# A nanobody at the surface of Rhizobium MutT

Our target is the DNA mismatch repair protein MutT from Rhizobium.

Target sequence: MPTDAGSASPRAQEAAQREIAQAGAICFRKKAKQPLEVLLIGSRRNGRWGIPKGHIEPGETTRETATREAFEEAGIRGKVAKKIVGSFTYTKDSSVLTYRVEVHMLAVAEVLRDFPEKGIRRTQWVSIDVAAREVAQPGLRQILRDLS

Starting nanobody, numbered sequentially along the chain: EVQLVESGGGLVQPGGSLRLSCAASRFDIIGFDLYWVRQAPGKGLEWVSEIEVNGNSTKYPDSVKGRFTISRDNAKNTLYLQMNSLRPEDTAVYYCAAKELDFEGVPPESPKSYRGQGTLVTVSS

Folding the sequences together gives this model.
């Protein structure tokens, strides 16, 4: 519970300003007579599994960011739910910055072959329970577990 | 073709338990918020429980809170209701229902809603 303005130090305000807003998409599909699948993509650096996500551009909503990043990183087009299904945080190595990812559900309509980051990231379509075990960020694992 | 099919109803003594299941076919529940509603003889529909796509977001009216537990298994396309400490006033036909999330790009077709045909629960000595 926050108190009045006098309880927030300049250092606490600076730390809060270092939190970087991001949004991402859990892209799901169901092919006839097949289990429900979600898309995982590998990180550019070490290939660790995650979801399409990125920085929120000026003027974008989290839904618009999730839509754009799904296309740019994975060639995915589809319908993105208005409400988030959850959020998670993560940090990068030598940075004091925390990244907060607001997560939207995306119902896949198309998987395109030509897209900005084609060939840069590995991809796989897996069941939700496999996704929950394989993604790198603990908070994302919990979101996926809750979707199971 | 789209169906929600309830099962698990029956006759139980007061204080007993039942577990209801609701199997969805020809649509995926992962895109839906899910509900149980019930209709006692001669009464209107009463909301019993809600579970959002995030399976930890659950809601109950005071009349069943602490006794009923809603859950979902999106991989099995199934919704559940665990009913404990049953009372005669819980006697009703129980229906599962699904309401589609508001996905951008789905106007003018409003989010779809489905309801099953119900399963009877009778709590009596």
């Amino acid at each position: 519970m926050p108190t009045d303005a006098g309880s927030a130090s300049p250092r606490a305000q600076e730390a809060a300003q270092r939190e970087i807003a991001q949004a991402g998409a859990i892209c799901f599909r169901k092919k006839a007579k097949q289990p429900l699948e979600v898309l995982l993509i590998g990180s550019r650096r070490n290939g660790r599994w995650g979801i399409p996500k990125g920085h929120i551009e000026p003027g974008e909503t989290t839904r618009e960011t999730a839509t754009r990043e799904a296309f740019e990183e994975a060639g995915i087009r589809g319908k993105v739910a208005k409400k988030i299904v959850g959020s998670f945080t993560y940090t990068k190595d030598s940075s004091v910055l925390t990244y907060r990812v607001e997560v939207h559900m995306l119902a896949v309509a198309e998987v395109l072959r030509d897209f900005p980051e084609k060939g840069i990231r590995r991809t796989q379509w897996v069941s939700i329970d496999v996704a929950a075990r394989e993604v790198a960020q603990p908070g994302l694992r919990q979101i996926l577990r809750d979707l199971s | 073709e789209v169906q929600l099919v309830e099962s698990g109803g029956g006759l139980v003594q007061p204080g007993g338990s039942l577990r209801l299941s609701c199997a969805a076919s020809r649509f995926d529940i992962i895109g839906f918020d899910l509900y149980w509603v019930r209709q006692a003889p001669g009464k209107g529909l009463e909301w019993v429980s809600e579970i959002e796509v995030n399976g930890n977001s659950t809601k109950y009216p005071d009349s069943v809170k602490g006794r009923f537990t809603i859950s979902r298994d999106n991989a099995k396309n199934t919704l559940y209701l665990q009913m404990n400490s049953l009372r005669p006033e819980d006697t009703a036909v129980y229906y599962c229902a699904a309401k589609e999330l508001d996905f951008e790009g789905v106007p003018p077709e409003s989010p779809k809603s489905y309801r099953g045909q119900g399963t009877l629960v009778t709590v009596s000595s």

Every structure and outcome here is a computed prediction, with no experiment to confirm it.

## Contacts along target residues A81 to V85

We begin with D33W+N54S. In the binder, D33 of CDR1 forms a salt bridge with target K83, and N54 of CDR2 hydrogen-bonds to the backbone of target V85. For this pair, the model expects binding to fall sharply, and it cannot place the variant reliably. Losing either polar contact could be responsible. The starting design remains our parent sequence, the best so far, on which each step builds.

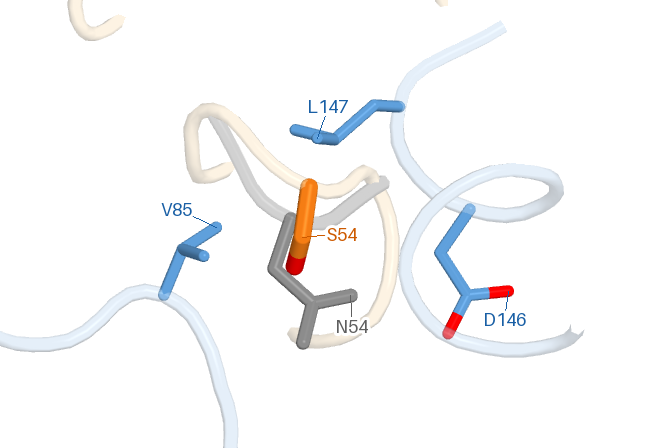
N54S laid onto the parent's pose, with the old side chain gray, the new one orange, and target V85, D146 and L147 blue. Dashes in these pictures mark polar contacts in a single prediction; the text counts only contacts that most of the models share.

Next comes L101I in CDR3, where the leucine rests against target A81. In summary, L101I is a predicted setback. There is no dependable pose to inspect, but both residues are equally large and similarly hydrophobic, so shape probably matters here.

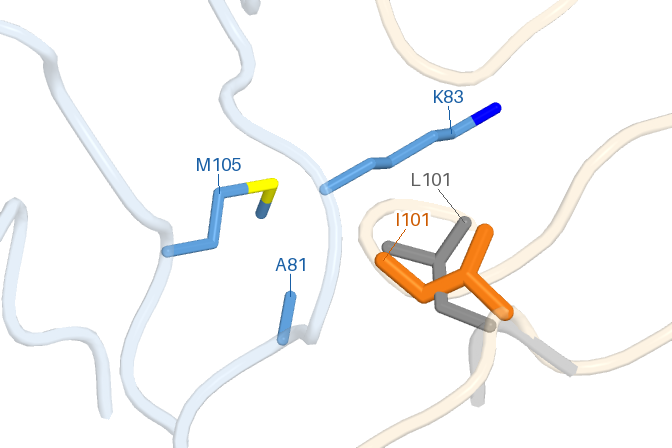
L101I beside target A81, K83 and M105.

One position along, we have D102Y. The aspartate holds target K82 through packing, a salt bridge and a hydrogen bond between backbones. Compared with the parent sequence, D102Y produces much looser predicted binding. The pose is uncertain, though a neutral ring cannot supply the charge that paired with the lysine, which may explain the loss.

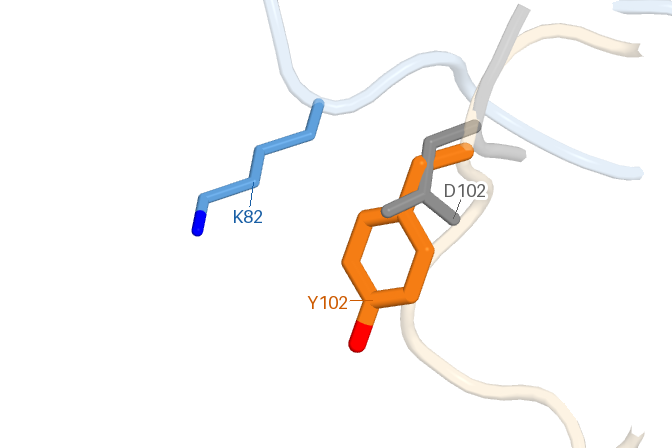
D102Y beside target K82.

Now take N54D, at the asparagine that bonds to the backbone of target V85. For N54D, the model expects binding to fall steeply, and offers no trustworthy pose. Aspartate keeps the shape but lacks the amide's hydrogen-bond donor, and its charge may repel nearby target D146.

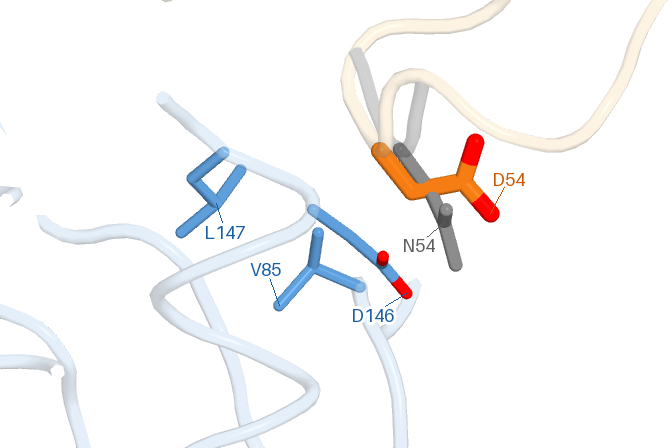
N54D laid onto the parent's pose, near target V85, D146 and L147.

## The patch around target F28

Consider D28Y+F103Y. Binder D28 lies against target K30, while binder F103 sits among target F28, K79, V80, A81 and A107. The predicted verdict on this pair is a setback, with the binder's placement unresolved. A hydroxyl at position 103 may suit that largely nonpolar site poorly, but we cannot separate the two changes.

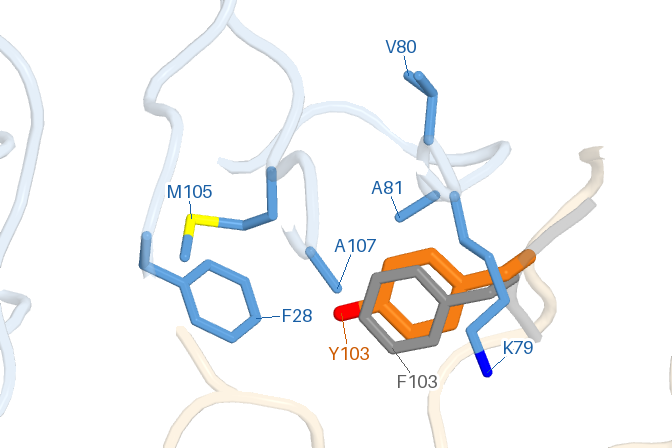
F103Y among target F28, K79, V80, A81, M105 and A107.

F103I alone replaces that same ring with a branched aliphatic side chain. Set against the parent sequence, it gives far weaker modelled binding. No reliable contacts emerge, but isoleucine plausibly lacks the reach and flat face needed to cover the site.

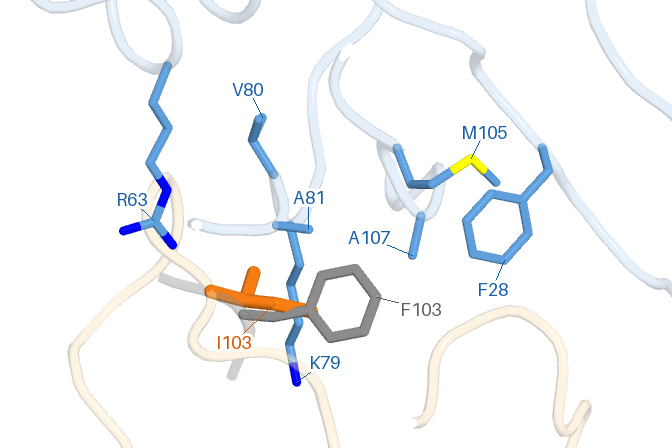
F103I among target F28, R63, K79, V80, A81, M105 and A107.

Over in CDR1, I30D changes a residue that nestles against target F28, L36 and M105. Here the model expects binding to drop a long way, and the pose becomes doubtful. The likely cost is pulling a carboxylate out of water and into hydrophobic surroundings.

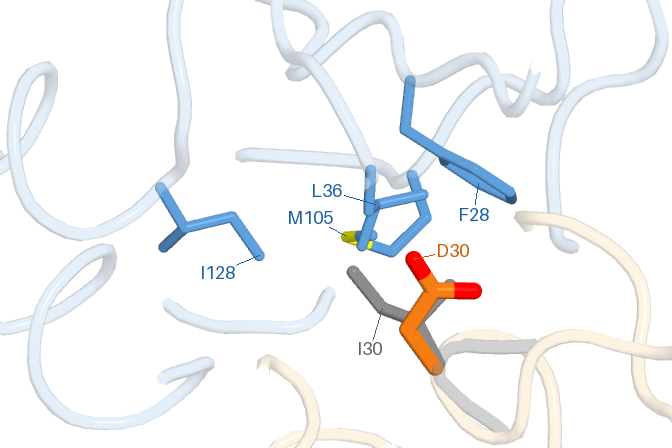
I30D laid onto the parent's pose, near target F28, L36, M105 and I128.

Back in CDR3, F103G puts glycine where the ring meets target F28, A107 and the stretch from K79 to A81. Our summary for F103G is a large predicted setback, without a settled pose. Glycine presumably leaves the site empty and may also make the loop more flexible.

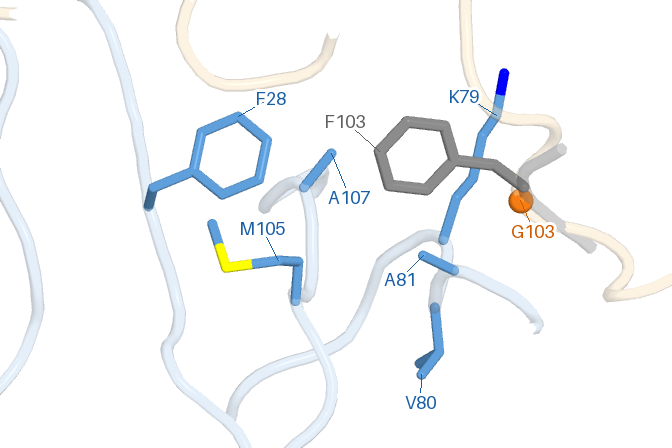
F103G laid onto the parent's pose, near target F28, K79, V80, A81, M105 and A107.

The next step is D28Y+V53R. Binder D28 touches target K30, and binder V53 only grazes target V85, D146 and L147. Relative to the parent sequence, the pair produces much looser predicted binding. With no credible pose, contacts cannot tell us why. Both variants carrying D28Y fare worse, but neither tests it alone.

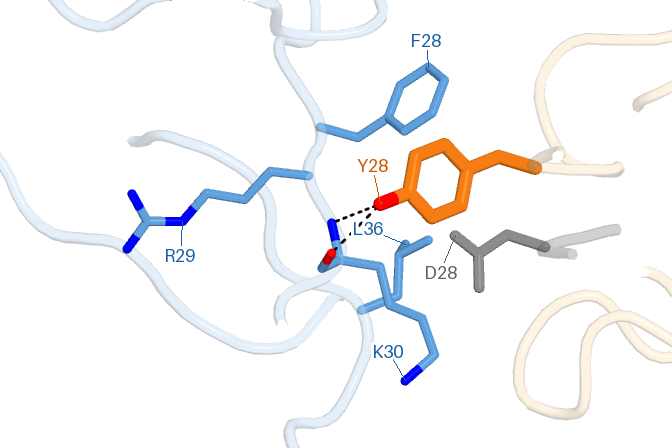
D28Y near target F28, R29, K30 and L36.

Then comes D28L, again at the aspartate lying against target K30. For D28L, the model expects binding to rise sharply, and this becomes the parent sequence. Leucine keeps the K30 contact and also reaches target F28, probably extending the hydrophobic patch that binder I30 occupies. Elsewhere, binder E100 gains a salt bridge with target K79, while binder G55 loses its backbone hydrogen bond with target D146. Notice that a lysine need not call for an acid: its long carbon chain is a packing surface too.

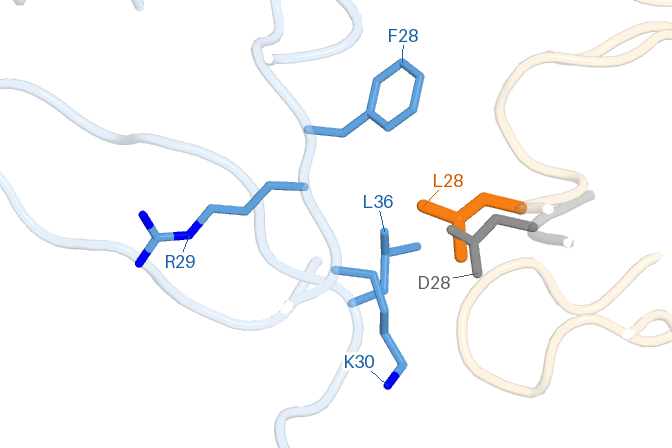
D28L near target F28, R29, K30 and L36.

## The charges at target D146, K83 and K82

In CDR2, N56R changes an asparagine that touches and hydrogen-bonds to target D146. In summary, N56R is a predicted improvement, and it joins D28L in the parent sequence. Arginine still lies against D146 and now forms a salt bridge with it, the likeliest source of the gain. Binder N54 also settles against target V85, although the bridge from binder E100 to target K79 disappears.

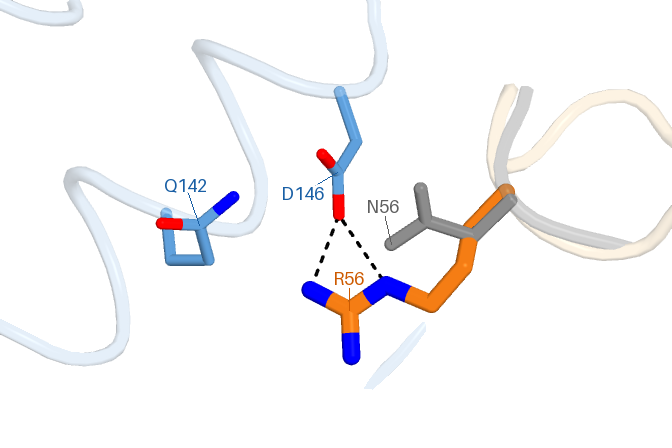
N56R beside target Q142 and D146.

Nearby is E52D, at a glutamate that forms a salt bridge with target K83. Compared with the parent sequence, E52D produces far looser predicted binding. Yet the bridge survives. Binder N54 trades packing against target V85 for a hydrogen bond to its backbone, and binder N74 gains contact with target L147. The shorter acid might strain the arrangement, but these contacts do not explain so large a loss.

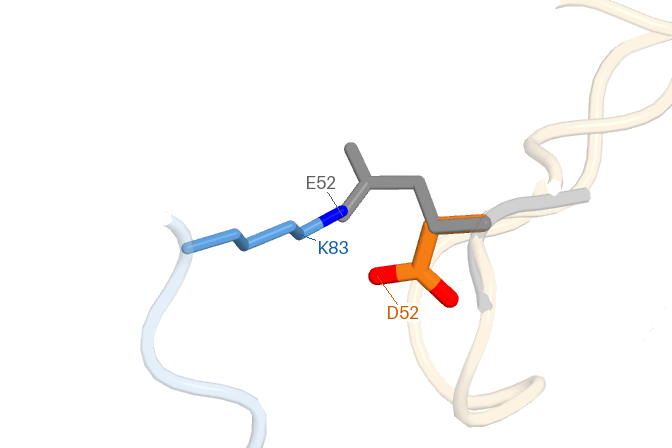
E52D beside target K83.

Now consider G55K+D102W. In this parent, binder G55 hardly meets target D146, and binder D102 shares a backbone hydrogen bond with target K82. For the pair, the model expects binding to fall heavily. Binder K55 leans on D146 and bonds to it backbone to backbone. Binder W102 exchanges the K82 bond for a backbone hydrogen bond to target R63, and covers target K79, V80 and A81. Meanwhile, binder F103 loses target A81 and A107, and binder N54 stops packing against target V85. The tryptophan may crowd its neighbor, though neither change is isolated.

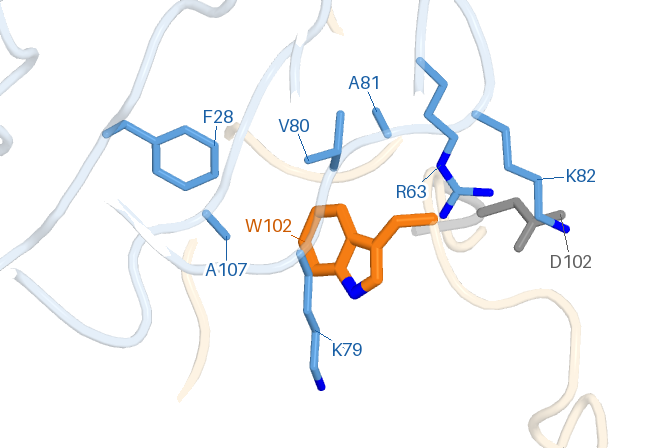
D102W among target F28, R63, K79, V80, A81, K82 and A107.

## The surface around target A81 and M105

We turn to F103W+P111R. Binder F103 contacts target F28, K79, V80, A81 and A107, whereas binder P111 has no lasting contact with the target. The predicted verdict is a large improvement, and both changes enter the parent sequence. W103 meets the same residues with a broader ring, and R111 finds no steady partner. Binder E100 regains its bridge to target K79 and binder E104 now packs against target V80, while binder L28 slips off target F28. Fuller packing by tryptophan is a reasonable guess, but we cannot exclude a contribution from the arginine.

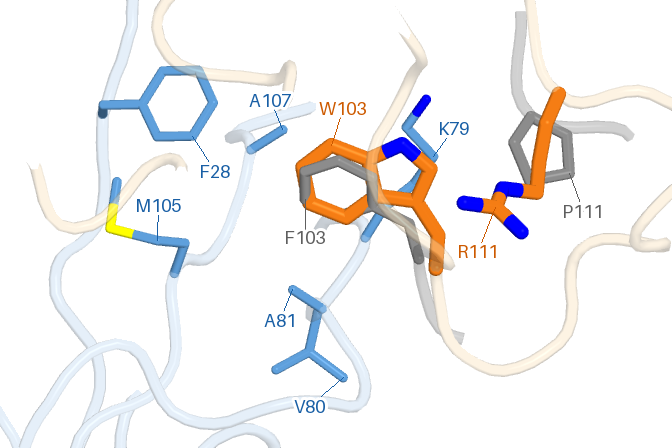
F103W+P111R, with target F28, K79, V80, A81, M105 and A107.

L101G returns us to the leucine resting on target A81. Against the new parent sequence, it gives much weaker modelled binding. Glycine makes no persistent contact, although binder W103 now reaches target M105. Lost packing and a more mobile loop are both plausible causes.

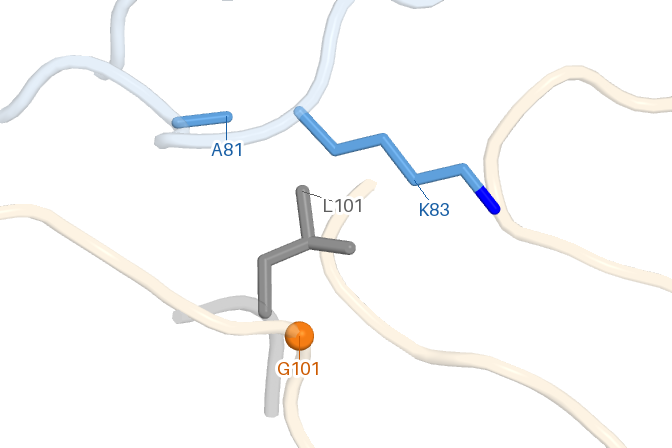
L101G near target A81 and K83.

Next is V53M, where the valine just brushes target K83, V85 and L147. For V53M, the model expects binding to hold about level, so the parent sequence keeps valine. Methionine does pack against target K83, V85 and M105. Perhaps the cost of ordering its flexible chain offsets the added contact.

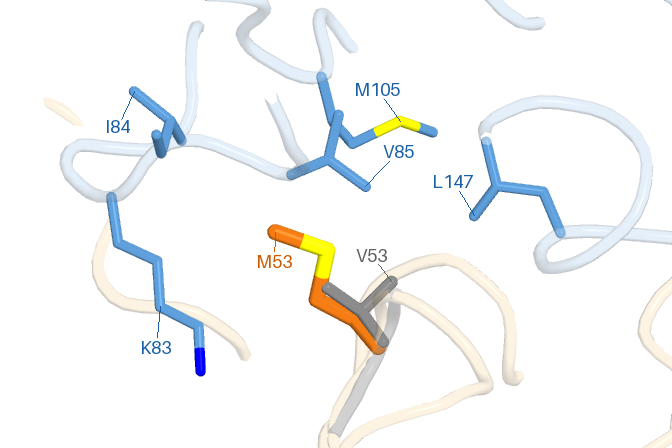
V53M among target K83, I84, V85, M105 and L147.

With I30F, we revisit the isoleucine against target F28, L36 and M105. In summary, I30F is a predicted setback. The ring keeps those partners and adds target I128 and L147, but binder R56 loses its packing against target D146. The extra bulk may shift how the binder sits.

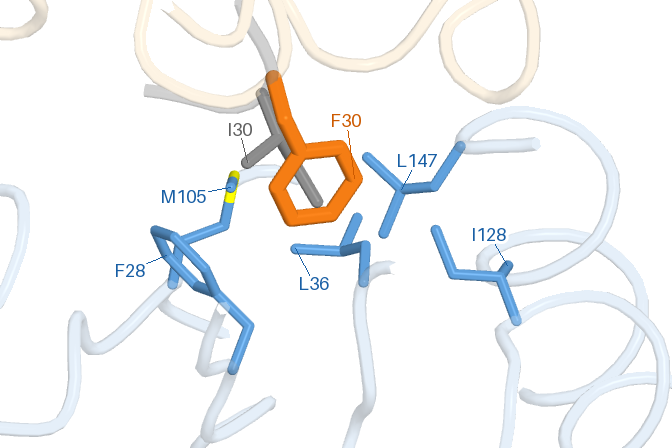
I30F among target F28, L36, M105, I128 and L147.

Now take R56H+L101F. Binder R56 lies against target D146, forms a salt bridge with it and hydrogen-bonds to the backbone of target V85; binder L101 touches target A81. Compared with the parent sequence, the pair produces looser predicted binding. H56 retains only the D146 packing, while F101 touches target A81 and M105. Binder L28 and V53 gain packing against target F28 and L147 respectively, binder N54 loses it against target V85, and binder E104 comes near the like-charged target E64. Losing arginine's polar bonds may outweigh the new packing, but either change could be responsible.

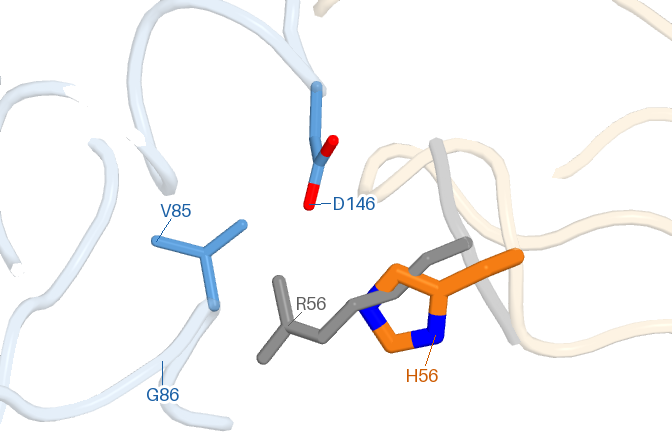
R56H near target V85, G86 and D146.

## The whole interface

The best-ranked design carries D28L+N56R+F103W+P111R, and is predicted to bind far better than the start.

Its sequence is: EVQLVESGGGLVQPGGSLRLSCAASRFLIIGFDLYWVRQAPGKGLEWVSEIEVNGRSTKYPDSVKGRFTISRDNAKNTLYLQMNSLRPEDTAVYYCAAKELDWEGVPPESRKSYRGQGTLVTVSS

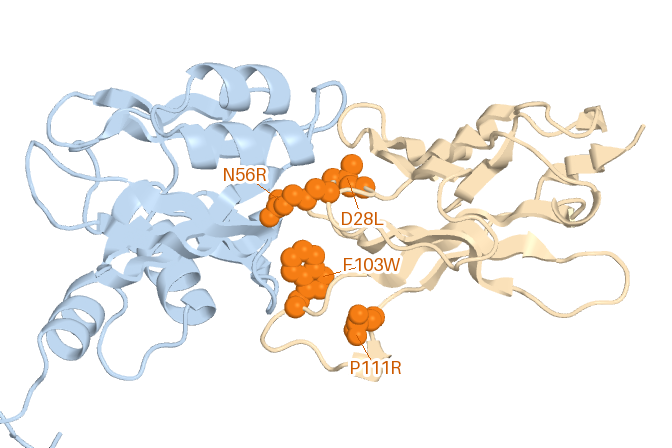
The final complex, with the target pale blue, the binder pale orange, and side chains that differ from the start as orange spheres.

So what does this target want? The predictions favor closely fitted hydrophobic side chains around target F28, A81 and M105. On the binder, that means leucine at 28, isoleucine at 30, leucine at 101 and a large aromatic at 103, where tryptophan ranks best, though only tested together with R111.

Around that patch, they favor complementary polar groups: arginine at 56 for target D146, glutamate at 52 for target K83, aspartate at 102 for target K82, and neutral asparagine at 54 beside target V85. The best model also pairs binder D33, E100 and E104 with target K83, K79 and R63 respectively, although no step changes any of these alone.

The predictions argue against acids at binder positions 30 and 54, glycine at 101 or 103, and a shortened acid at 52. They also caution against adding bulk simply to touch more of the target, since methionine at 53 brings no modelled gain and phenylalanine at 30 brings a modelled loss.